# Maturing a Minibinder Against the Sulfur Carrier Protein SoxZ

The target is SoxZ, the thiosulfate oxidation carrier complex protein from a Rhodospirillales bacterium; the chain shown may be one domain of it. SoxZ works with SoxY in bacterial thiosulfate oxidation.

Target sequence: MKPETPRIDMPRTAQAGEIIRILTKIRHPMETGWRRGGDGKKVPRNRINKFVCDFNGKEVFSADFHSGVSADPYLVFHAKVSGTGTYNFKWEADDGKVFTASAPITTVGV

The binder is a minibinder of 67 residues: three strands followed by a long helix.

Starting sequence: MKKKFEKFPIGDYILLRAMLKDDKGNIIIEVSMELYNAKGYSSEEEIEEIFKYVKKLFKKQIKEILN

Structure prediction before any mutation:
């Protein structure tokens, strides 16, 4: 089984107060419950339904994933950098699986 | 509302982007998501629903970042 690794694209450094772009993508089938597999049986619904981003444990963005979100979910959002620390990302799926990623950021300049 | 989009056949994707730009055209805030094309379910109501969804996320971003 191949490990599923979320992809995060964001700056490694920023000024405090800077608004940064965060691009996220995670490999996930987002099964609707309507597809039939190679054995002719319906593949059960299994979708990521929630995304949370925190900074040093404090939530900065969250989204309930709409049922129309495509396979390999792609989400771009922004955050205002408050200081040096770590952004943590969490995806929750219908089957109870949780996927996580982390990305550090260092504030520079003054 | 979830049940409507769970019935969509797998097909093409639609990229919805909401952006706030400054007067020089630089993106200040963007929310973007890919959703299944509403092919076969492209009623005005279904299209309106996905735009409202992305609009809701974008307004949340504006409030959080600029307020």
């Amino acid at each position: 089984m191949k490990p599923e690794t979320p992809r995060i694209d964001m700056p490694r450094t920023a000024q405090a107060g800077e608004i940064i772009r965060i691009l996220t993508k995670i490999r996930h089938p987002m099964e609707t419950g309507w597809r039939r597999g190679g054995d002719g049986k319906k593949v059960p619904r299994n979708r990521i339904n929630k995304f949370v981003c925190d900074f040093n444990g404090k939530e900065v963005f969250s989204a309930d994933f709409h049922s129309g979100v495509s396979a390999d979910p792609y989400l771009v959002f922004h955050a205002k950098v408050s200081g040096t620390g770590t952004y943590n990302f969490k995806w929750e799926a219908d089957d109870g699986k949780v996927f996580t990623a982390s990305a550090p950021i260092t504030t520079v300049g003054v | 509302m979830k049940k409507k989009f769970e019935k969509f056949p797998i097909g093409d994707y639609i990229l919805l982007r909401a952006m706030l730009k400054d007067d020089k055209g630089n993106i200040i805030i963007e929310v973007s998501m890919e959703l299944y094309n509403a092919k076969g379910y492209s009623s005005e109501e279904e299209i309106e629903e996905i735009f409202k969804y992305v609009k809701k996320l974008f307004k949340k971003q504006i409030k959080e970042i600029l307020n």

The site on the target combines strands and loops. One strand runs from Tyr74 to Lys80, another covers Val60 to Asp64, and the loop from Phe65 to Ala71 lies between them. Ile19 and Arg21 sit at one side. The surface is mostly greasy, with exposed backbone, a positive charge at Arg21 and histidines at 66 and 78.

In the starting model, the binder's strand 3 does much of the work. Ser32, Glu34 and Tyr36 pair backbone to backbone with the target's Val76, Ser70 and Gly68, while Glu30 forms a salt bridge with Arg21. The binder's helix adds Tyr53, Leu57, Gln61 and Ile65, which meet Asp64 and His66, Ala63, Phe61 and His78, and Ile19 and Lys80, respectively.

These structures, and the effects read from them, are computer predictions scored at the interface; nothing here is measured in a laboratory. Each variant is compared with the parent sequence, meaning the best design so far.

## 1. Leucine 57 to methionine

This variant replaces leucine 57 with methionine, midway along the binder's helix. The modelled interface deteriorates greatly, and the parent sequence stays. In the parent, Leu57 rests against the target's Ala63. In the variant, the model no longer places the binder with confidence, so no new contacts can be read. Methionine is also hydrophobic but more flexible, which may suit this small contact less well.

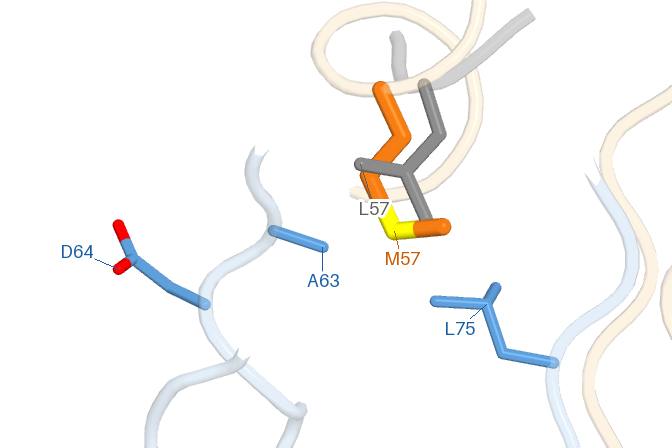
Leucine 57 to methionine, with the old side chain in gray, the new one in orange and the target's Ala63, Asp64 and Leu75 in blue. Dashes in these pictures mark polar contacts in a single prediction; the discussion ignores those that don't recur across predictions.

## 2. Isoleucine 28 to tyrosine, isoleucine 29 to leucine, tyrosine 53 to glutamine

Two replacements fall at the start of strand 3 and one on the helix. Together they make the variant far inferior by the score, and it is not carried forward. Ile28 and Ile29 have only slight contact with the target around His78, whereas Tyr53 hydrogen-bonds to the backbone of Asp64 and His66 and lies against Phe65. The variant has no trustworthy placement. Losing the aromatic ring at 53 may contribute, but the three changes cannot be separated here.

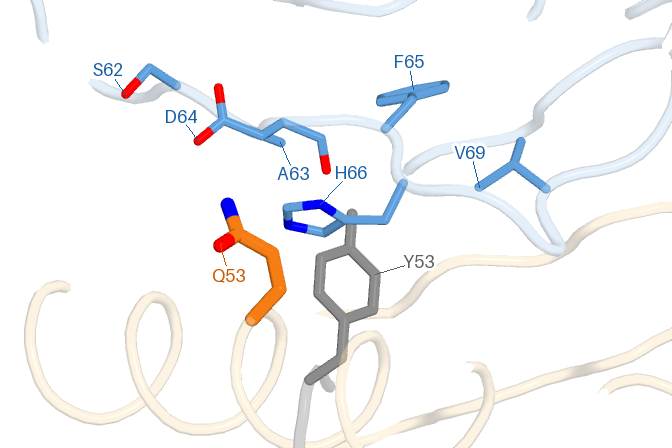
Tyrosine 53 to glutamine, shown with the target's Ser62, Ala63, Asp64, Phe65, His66 and Val69.

## 3. Isoleucine 28 to threonine, glutamate 30 to aspartate

Both replacements are in strand 3. The modelled interaction gets much weaker, and the parent sequence is kept. Ile28 lightly meets the target's Ile19 and His78; Glu30 pairs with Arg21 and covers Val76. Again the model gives no reliable placement. Aspartate keeps the negative charge but is shorter, and threonine is more polar than isoleucine. Either change could matter, and this variant does not say which.

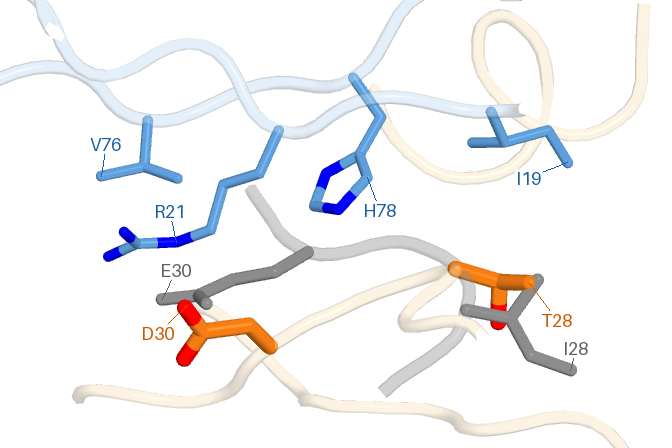
Isoleucine 28 to threonine and glutamate 30 to aspartate, laid onto the earlier pose beside the target's Ile19, Arg21, Val76 and His78.

## 4. Alanine 38 to glycine

Alanine 38, in the loop between strand 3 and the helix, becomes glycine. The modelled interface improves by a large margin, and this variant becomes the parent sequence. Neither residue has a lasting contact with the target, but the whole pose shifts. Tyr53 now also rests against the target's Asp64, while Lys7, Ser32 and Met33 lose contacts with Trp34, Val76 and Val69. The contacts alone do not explain the gain; glycine's greater backbone freedom may let the loop settle differently.

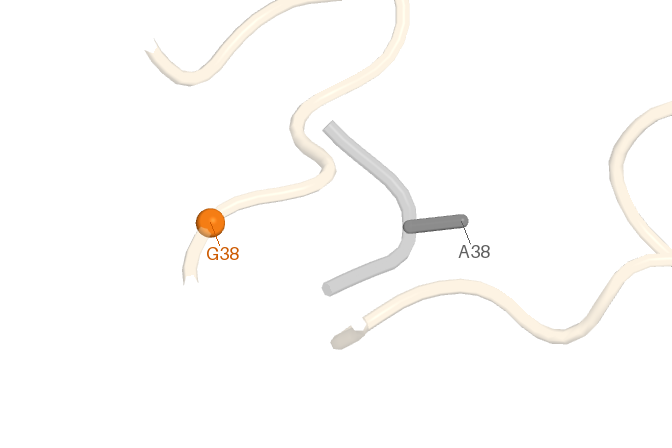
Alanine 38 to glycine, with the old binder laid onto the new pose and no target residue close enough to draw.

## 5. Tyrosine 53 to glutamine

Here the helix replacement at 53 stands alone, in the new parent sequence. It is expected to reduce affinity sharply, and the parent stays. Glutamine keeps the hydrogen bond to the backbone of the target's Asp64, stays against Asp64 and His66, and even adds a hydrogen bond to His66. Ser32, Glu34 and Tyr36 gain contacts as well. Since polar contacts are not lacking, the missing aromatic ring is the likelier cause.

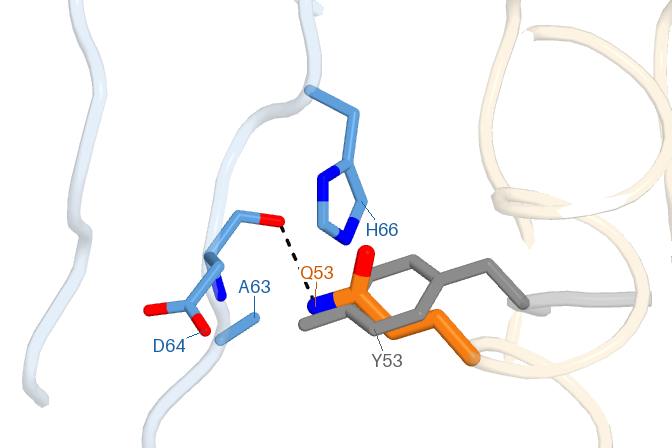
Tyrosine 53 to glutamine beside the target's Ala63, Asp64 and His66.

## 6. Isoleucine 29 to valine, methionine 33 to leucine, glutamine 61 to alanine

Two strand 3 residues and one helix residue change. The variant is far inferior by the score, so the parent sequence carries on. Val29 keeps a faint contact with the target's His78 but loses Ile19. Leu33 still meets Leu75 but not Phe65. Ala61 loses all of Gln61's contacts with Phe61 and His78, though Ile65 gains a backbone hydrogen bond to Lys80. Alanine's small size probably leaves a gap, but the share of each change is unknown.

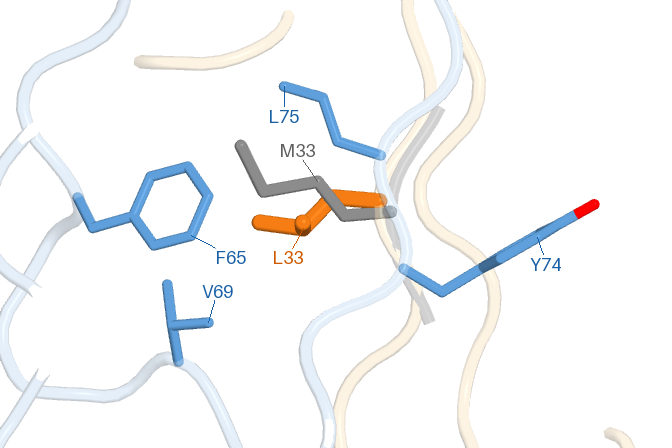
Methionine 33 to leucine near the target's Phe65, Val69, Tyr74 and Leu75.

## 7. Glutamate 34 to methionine, leucine 35 to isoleucine

These neighbours lie in the middle of strand 3. With both replaced, the modelled interaction gets stronger, and the variant becomes the parent sequence. Glu34 lies against the target's Tyr74; Met34 does too, and its backbone now hydrogen-bonds with Ser70. Ile35 keeps Leu35's contact with Gly68. An uncharged, greasy side chain plausibly suits Tyr74 better than a charged one, although the two replacements are not tested apart.

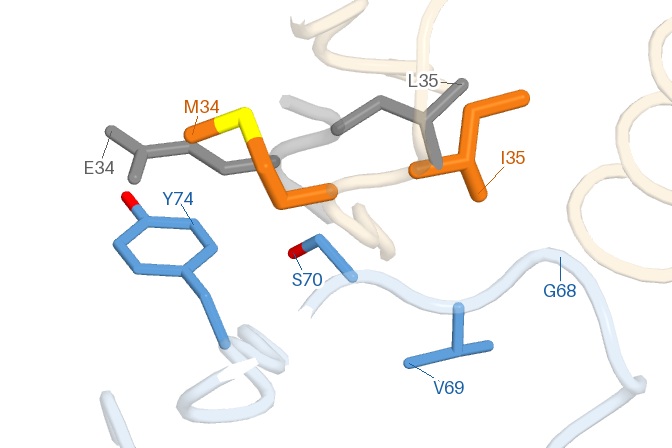
Glutamate 34 to methionine and leucine 35 to isoleucine, with the target's Gly68, Val69, Ser70 and Tyr74.

## 8. Isoleucine 27 to tyrosine, isoleucine 29 to asparagine, glutamate 46 to serine

The replacements fall in the loop before strand 3, in strand 3 itself and near the start of the helix. The modelled interface deteriorates badly, and the parent sequence is retained. Residue 27 has no lasting target contact before or after. Asn29 still touches the target's His78, but Ser46 loses Glu46's hydrogen bond to Ser67, and Gln61 loses Phe61. Polar asparagine in place of greasy isoleucine may also cost something; the combination hides how much.

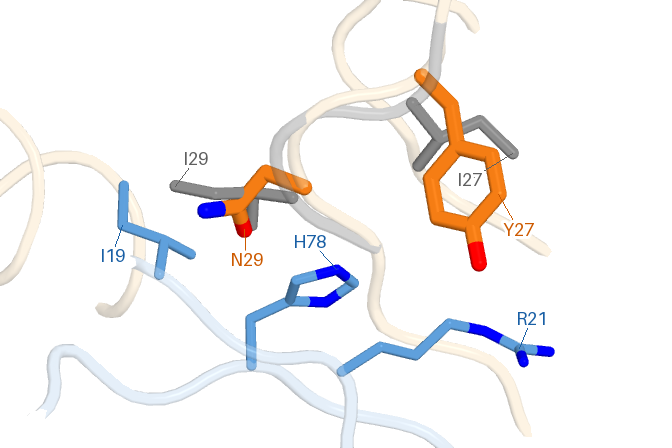
Isoleucine 27 to tyrosine and isoleucine 29 to asparagine near the target's Ile19, Arg21 and His78.

## 9. Serine 42 to aspartate, isoleucine 50 to serine, leucine 66 to phenylalanine

One loop residue and two helix residues change. The score is essentially level, and the parent sequence stays. Asp42 loses a faint contact with the target's Gly68. Ser50 also gives up Gly68 but gains a hydrogen bond to His66, which it still touches. Phe66 makes fuller contact with Ile19 than leucine does. Small gains and losses may simply offset one another.

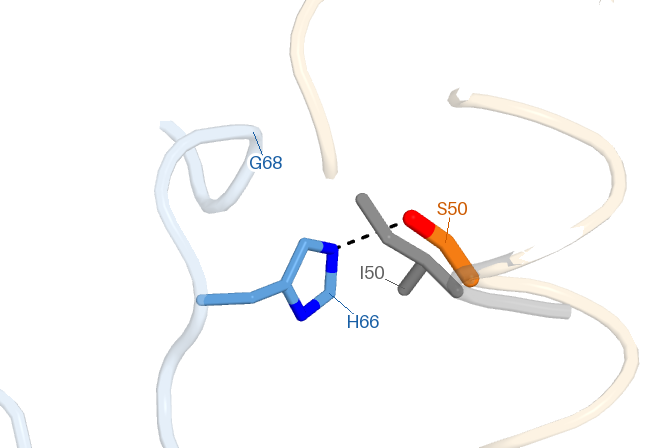
Isoleucine 50 to serine beside the target's His66 and Gly68.

## 10. Isoleucine 28 to phenylalanine

This single replacement sits at the start of strand 3. The variant is inferior by the score and is not carried forward. Ile28 only grazes the target's Ile19 and His78; Phe28 presses more firmly on Ile19 but loses His78. The extra contact makes the result hard to explain, though the larger ring may fit poorly here.

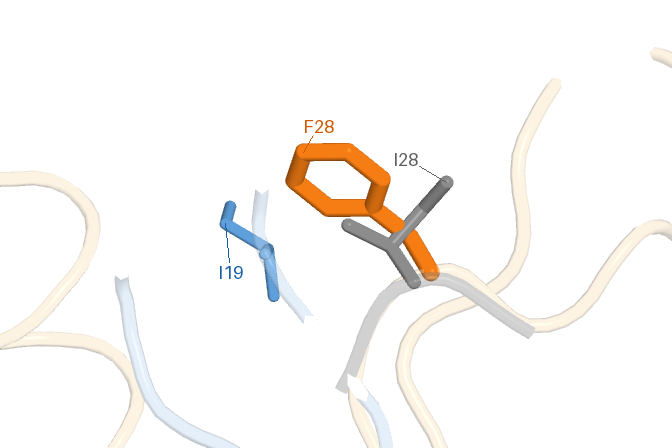
Isoleucine 28 to phenylalanine beside the target's Ile19.

## 11. Isoleucine 28 to valine

The same position now takes a slightly smaller residue. The predicted effect is neutral, and the parent sequence is unchanged. Valine keeps the light touch on the target's Ile19 and His78. The two side chains are both greasy and similar in shape, which fits the lack of change.

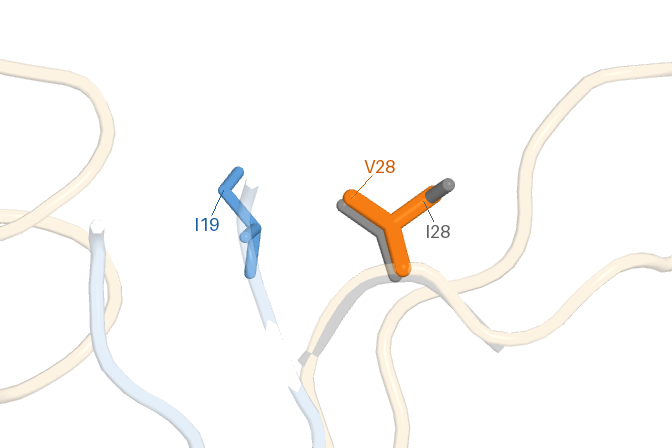
Isoleucine 28 to valine beside the target's Ile19.

## 12. Tyrosine 13 to histidine

Tyrosine 13, on strand 2, becomes histidine. The modelled interface holds level, and the parent sequence remains. Tyr13 lies against the target's Ser70, while His13 only brushes it. This contact seems to contribute little to the computed result.

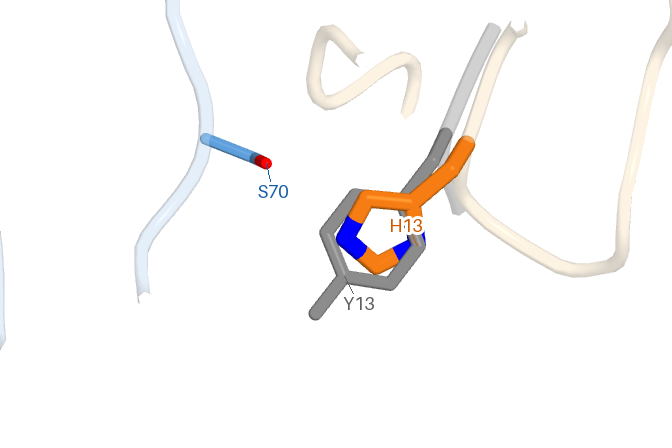
Tyrosine 13 to histidine beside the target's Ser70.

## 13. Glutamate 30 to phenylalanine

A charged residue in strand 3 becomes aromatic. The replacement is expected to reduce affinity, and the parent sequence stays. In this parent, Glu30 covers the target's Val76 and its backbone hydrogen-bonds to His78, although the salt bridge is not steadily present. Phe30 keeps both contacts and also touches Arg21 and His78. Leu57 and Ile65 gain contacts too, while Val31 loses Phe61. More contact does not help here, perhaps because the negative charge near Arg21 is gone.

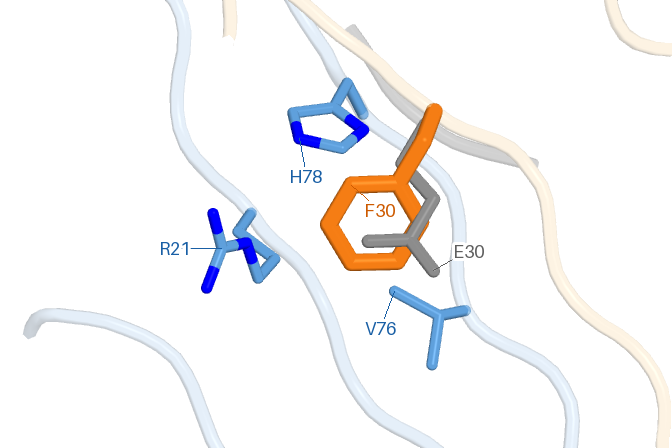
Glutamate 30 to phenylalanine with the target's Arg21, Val76 and His78.

## 14. Phenylalanine 8 to glutamate

This replacement puts a charge on strand 1. The score hardly moves, and the parent sequence is kept. Neither side chain has a lasting contact with the target, so a neutral result is unsurprising. It says nothing about whether the exchange affects folding in practice.

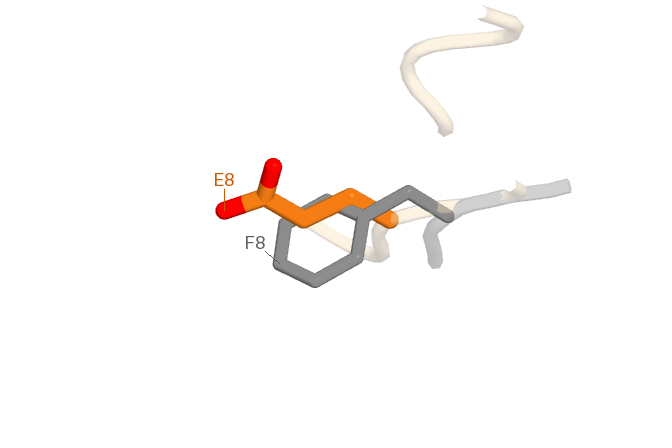
Phenylalanine 8 to glutamate, with no target residue close enough to draw.

## 15. Isoleucine 50 to histidine, glutamine 61 to leucine, glutamate 64 to alanine

All three replacements are on the helix. The modelled interface improves, and this variant becomes the parent sequence. His50 keeps the contacts with the target's His66 and Gly68 and adds a hydrogen bond to the backbone of Gly68. Leu61 still covers Phe61 and His78 but gives up a hydrogen bond to the backbone of His78. Ala64 drops a faint contact with Val60, and Leu57 again rests on Ala63. A greasy residue at 61 plausibly suits Phe61, but the gain belongs to the set.

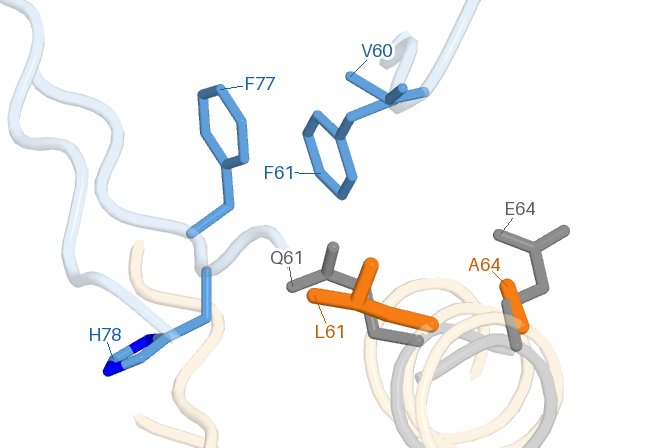
Glutamine 61 to leucine and glutamate 64 to alanine near the target's Val60, Phe61, Phe77 and His78.

## 16. Tyrosine 13 to aspartate

Strand 2 changes again, this time to a small acid. By the score the variant matches the parent sequence, which stays in place. Asp13 exchanges tyrosine's contact with the target's Ser70 for a hydrogen bond to it. Nearby, Met34, Ile35 and Tyr36 gain contacts with Ser70, while Met34 loses its backbone pairing with Tyr74 and Tyr36 loses Val69 and Ala71. These shifts may cancel out.

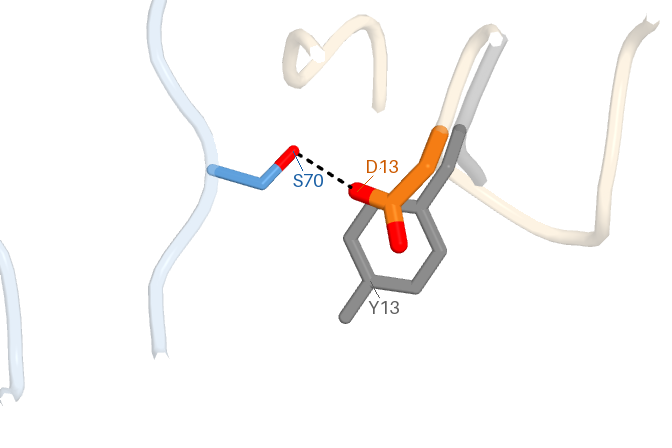
Tyrosine 13 to aspartate beside the target's Ser70.

## 17. Isoleucine 29 to serine

This variant changes only position 29 in strand 3. The modelled interaction gets far weaker, and the parent sequence is kept. Ser29 touches the target's His78 but loses the faint contact with Ile19. Elsewhere, Glu30 loses its salt bridge with Arg21, and Met34 its backbone pairing with Tyr74. A small polar residue is probably a poor substitute for a greasy one here.

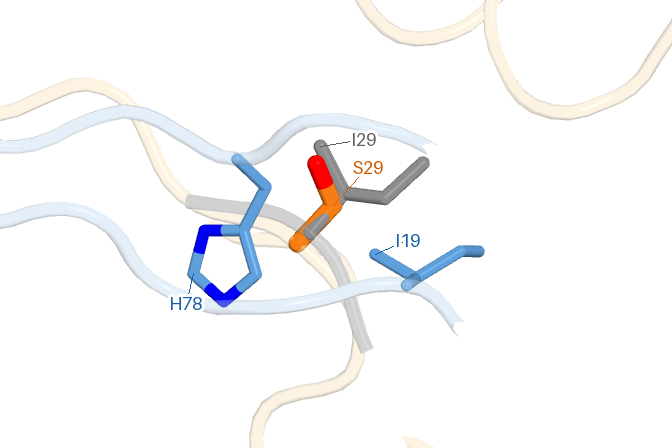
Isoleucine 29 to serine beside the target's Ile19 and His78.

## 18. Methionine 33 to leucine

Methionine 33, in strand 3, becomes leucine on its own. The outcome is a near tie, and the parent sequence does not change. Leu33 keeps the contacts with the target's Phe65 and Leu75 and adds Val69. Both side chains are greasy and of similar size, so either appears to serve.

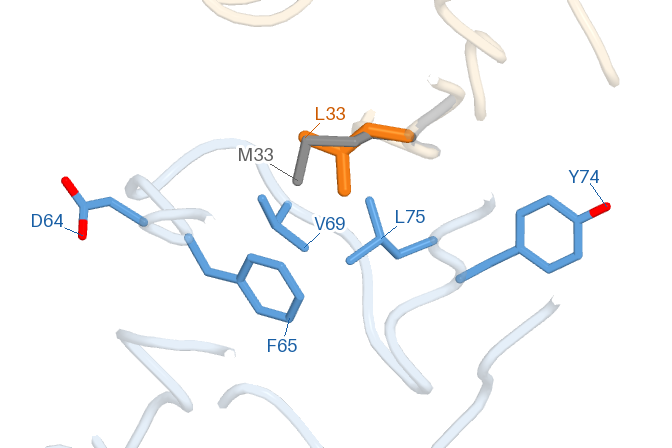
Methionine 33 to leucine near the target's Asp64, Phe65, Val69, Tyr74 and Leu75.

## 19. Glutamate 30 to aspartate, tyrosine 36 to phenylalanine, leucine 61 to methionine

Two strand 3 residues and one helix residue change together. The variant is far inferior by the score, and the parent sequence stands. Asp30 keeps the salt bridge with the target's Arg21 and gains contact with His78, but leaves Val76. Phe36 loses the hydrogen bond to the backbone of Ala71, as expected without tyrosine's hydroxyl, and also loses Val69. Met61 still covers Phe61 and His78 and adds Phe77. Other contacts loosen, including that of His50 with Gly68, so no single change can be blamed.

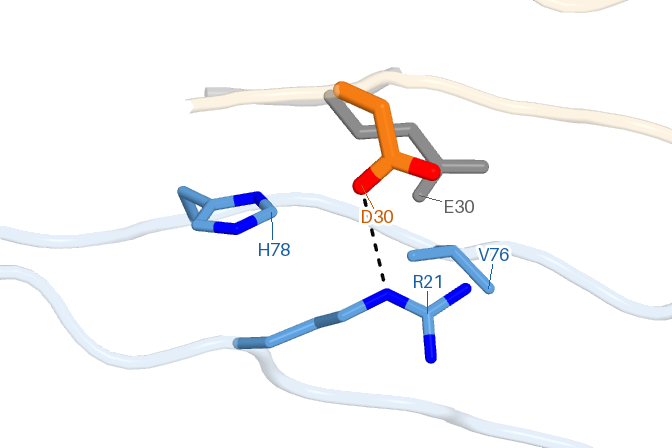
Glutamate 30 to aspartate with the target's Arg21, Val76 and His78.

## The best design

The best design overall is the variant from section 15. It carries glycine 38, methionine 34, isoleucine 35, histidine 50, leucine 61 and alanine 64, and its modelled interface is far superior to that of the starting design.

Final sequence: MKKKFEKFPIGDYILLRAMLKDDKGNIIIEVSMMIYNGKGYSSEEEIEEHFKYVKKLFKKLIKAILN

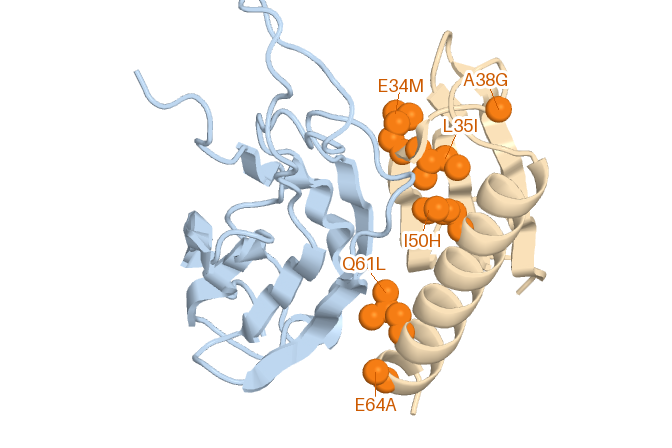
The whole complex, with the target in pale blue, the binder in pale orange and the side chains that differ from the start as orange spheres.

## What this target wants from a binder

The predictions favor a strand that pairs with the target's backbone at Gly68, Ser70, Tyr74 and Val76, backed by a helix with a greasy face.

On the strand, position 29 should stay isoleucine: serine alone is heavily penalized, and other residues there appear only in losing combinations. Position 28 accepts valine but not phenylalanine. Position 33 takes methionine or leucine equally well when changed alone. Glutamate suits position 30, facing Arg21; phenylalanine scores worse, and aspartate appears only in losing sets. Methionine 34 and isoleucine 35 help as a pair, and tyrosine 36 is best kept, though its replacement is never tested alone.

On the helix, tyrosine 53 and leucine 57 are the clearest anchors, since a single replacement at either is very costly. Leucine 61 and histidine 50 belong to a winning set, so their separate worth is unproven. Glutamate 46, which reaches Ser67, is also worth keeping, with the same doubt.

Away from direct contact, glycine 38 brings a large predicted gain, a reminder that a loop can matter without touching the target. Positions 8 and 13 tolerate very different side chains. The main things to avoid are polar residues at 29, loss of the ring at 53 and loss of the negative charge at 30. A longer list of contacts is not, by itself, a sign of a better design.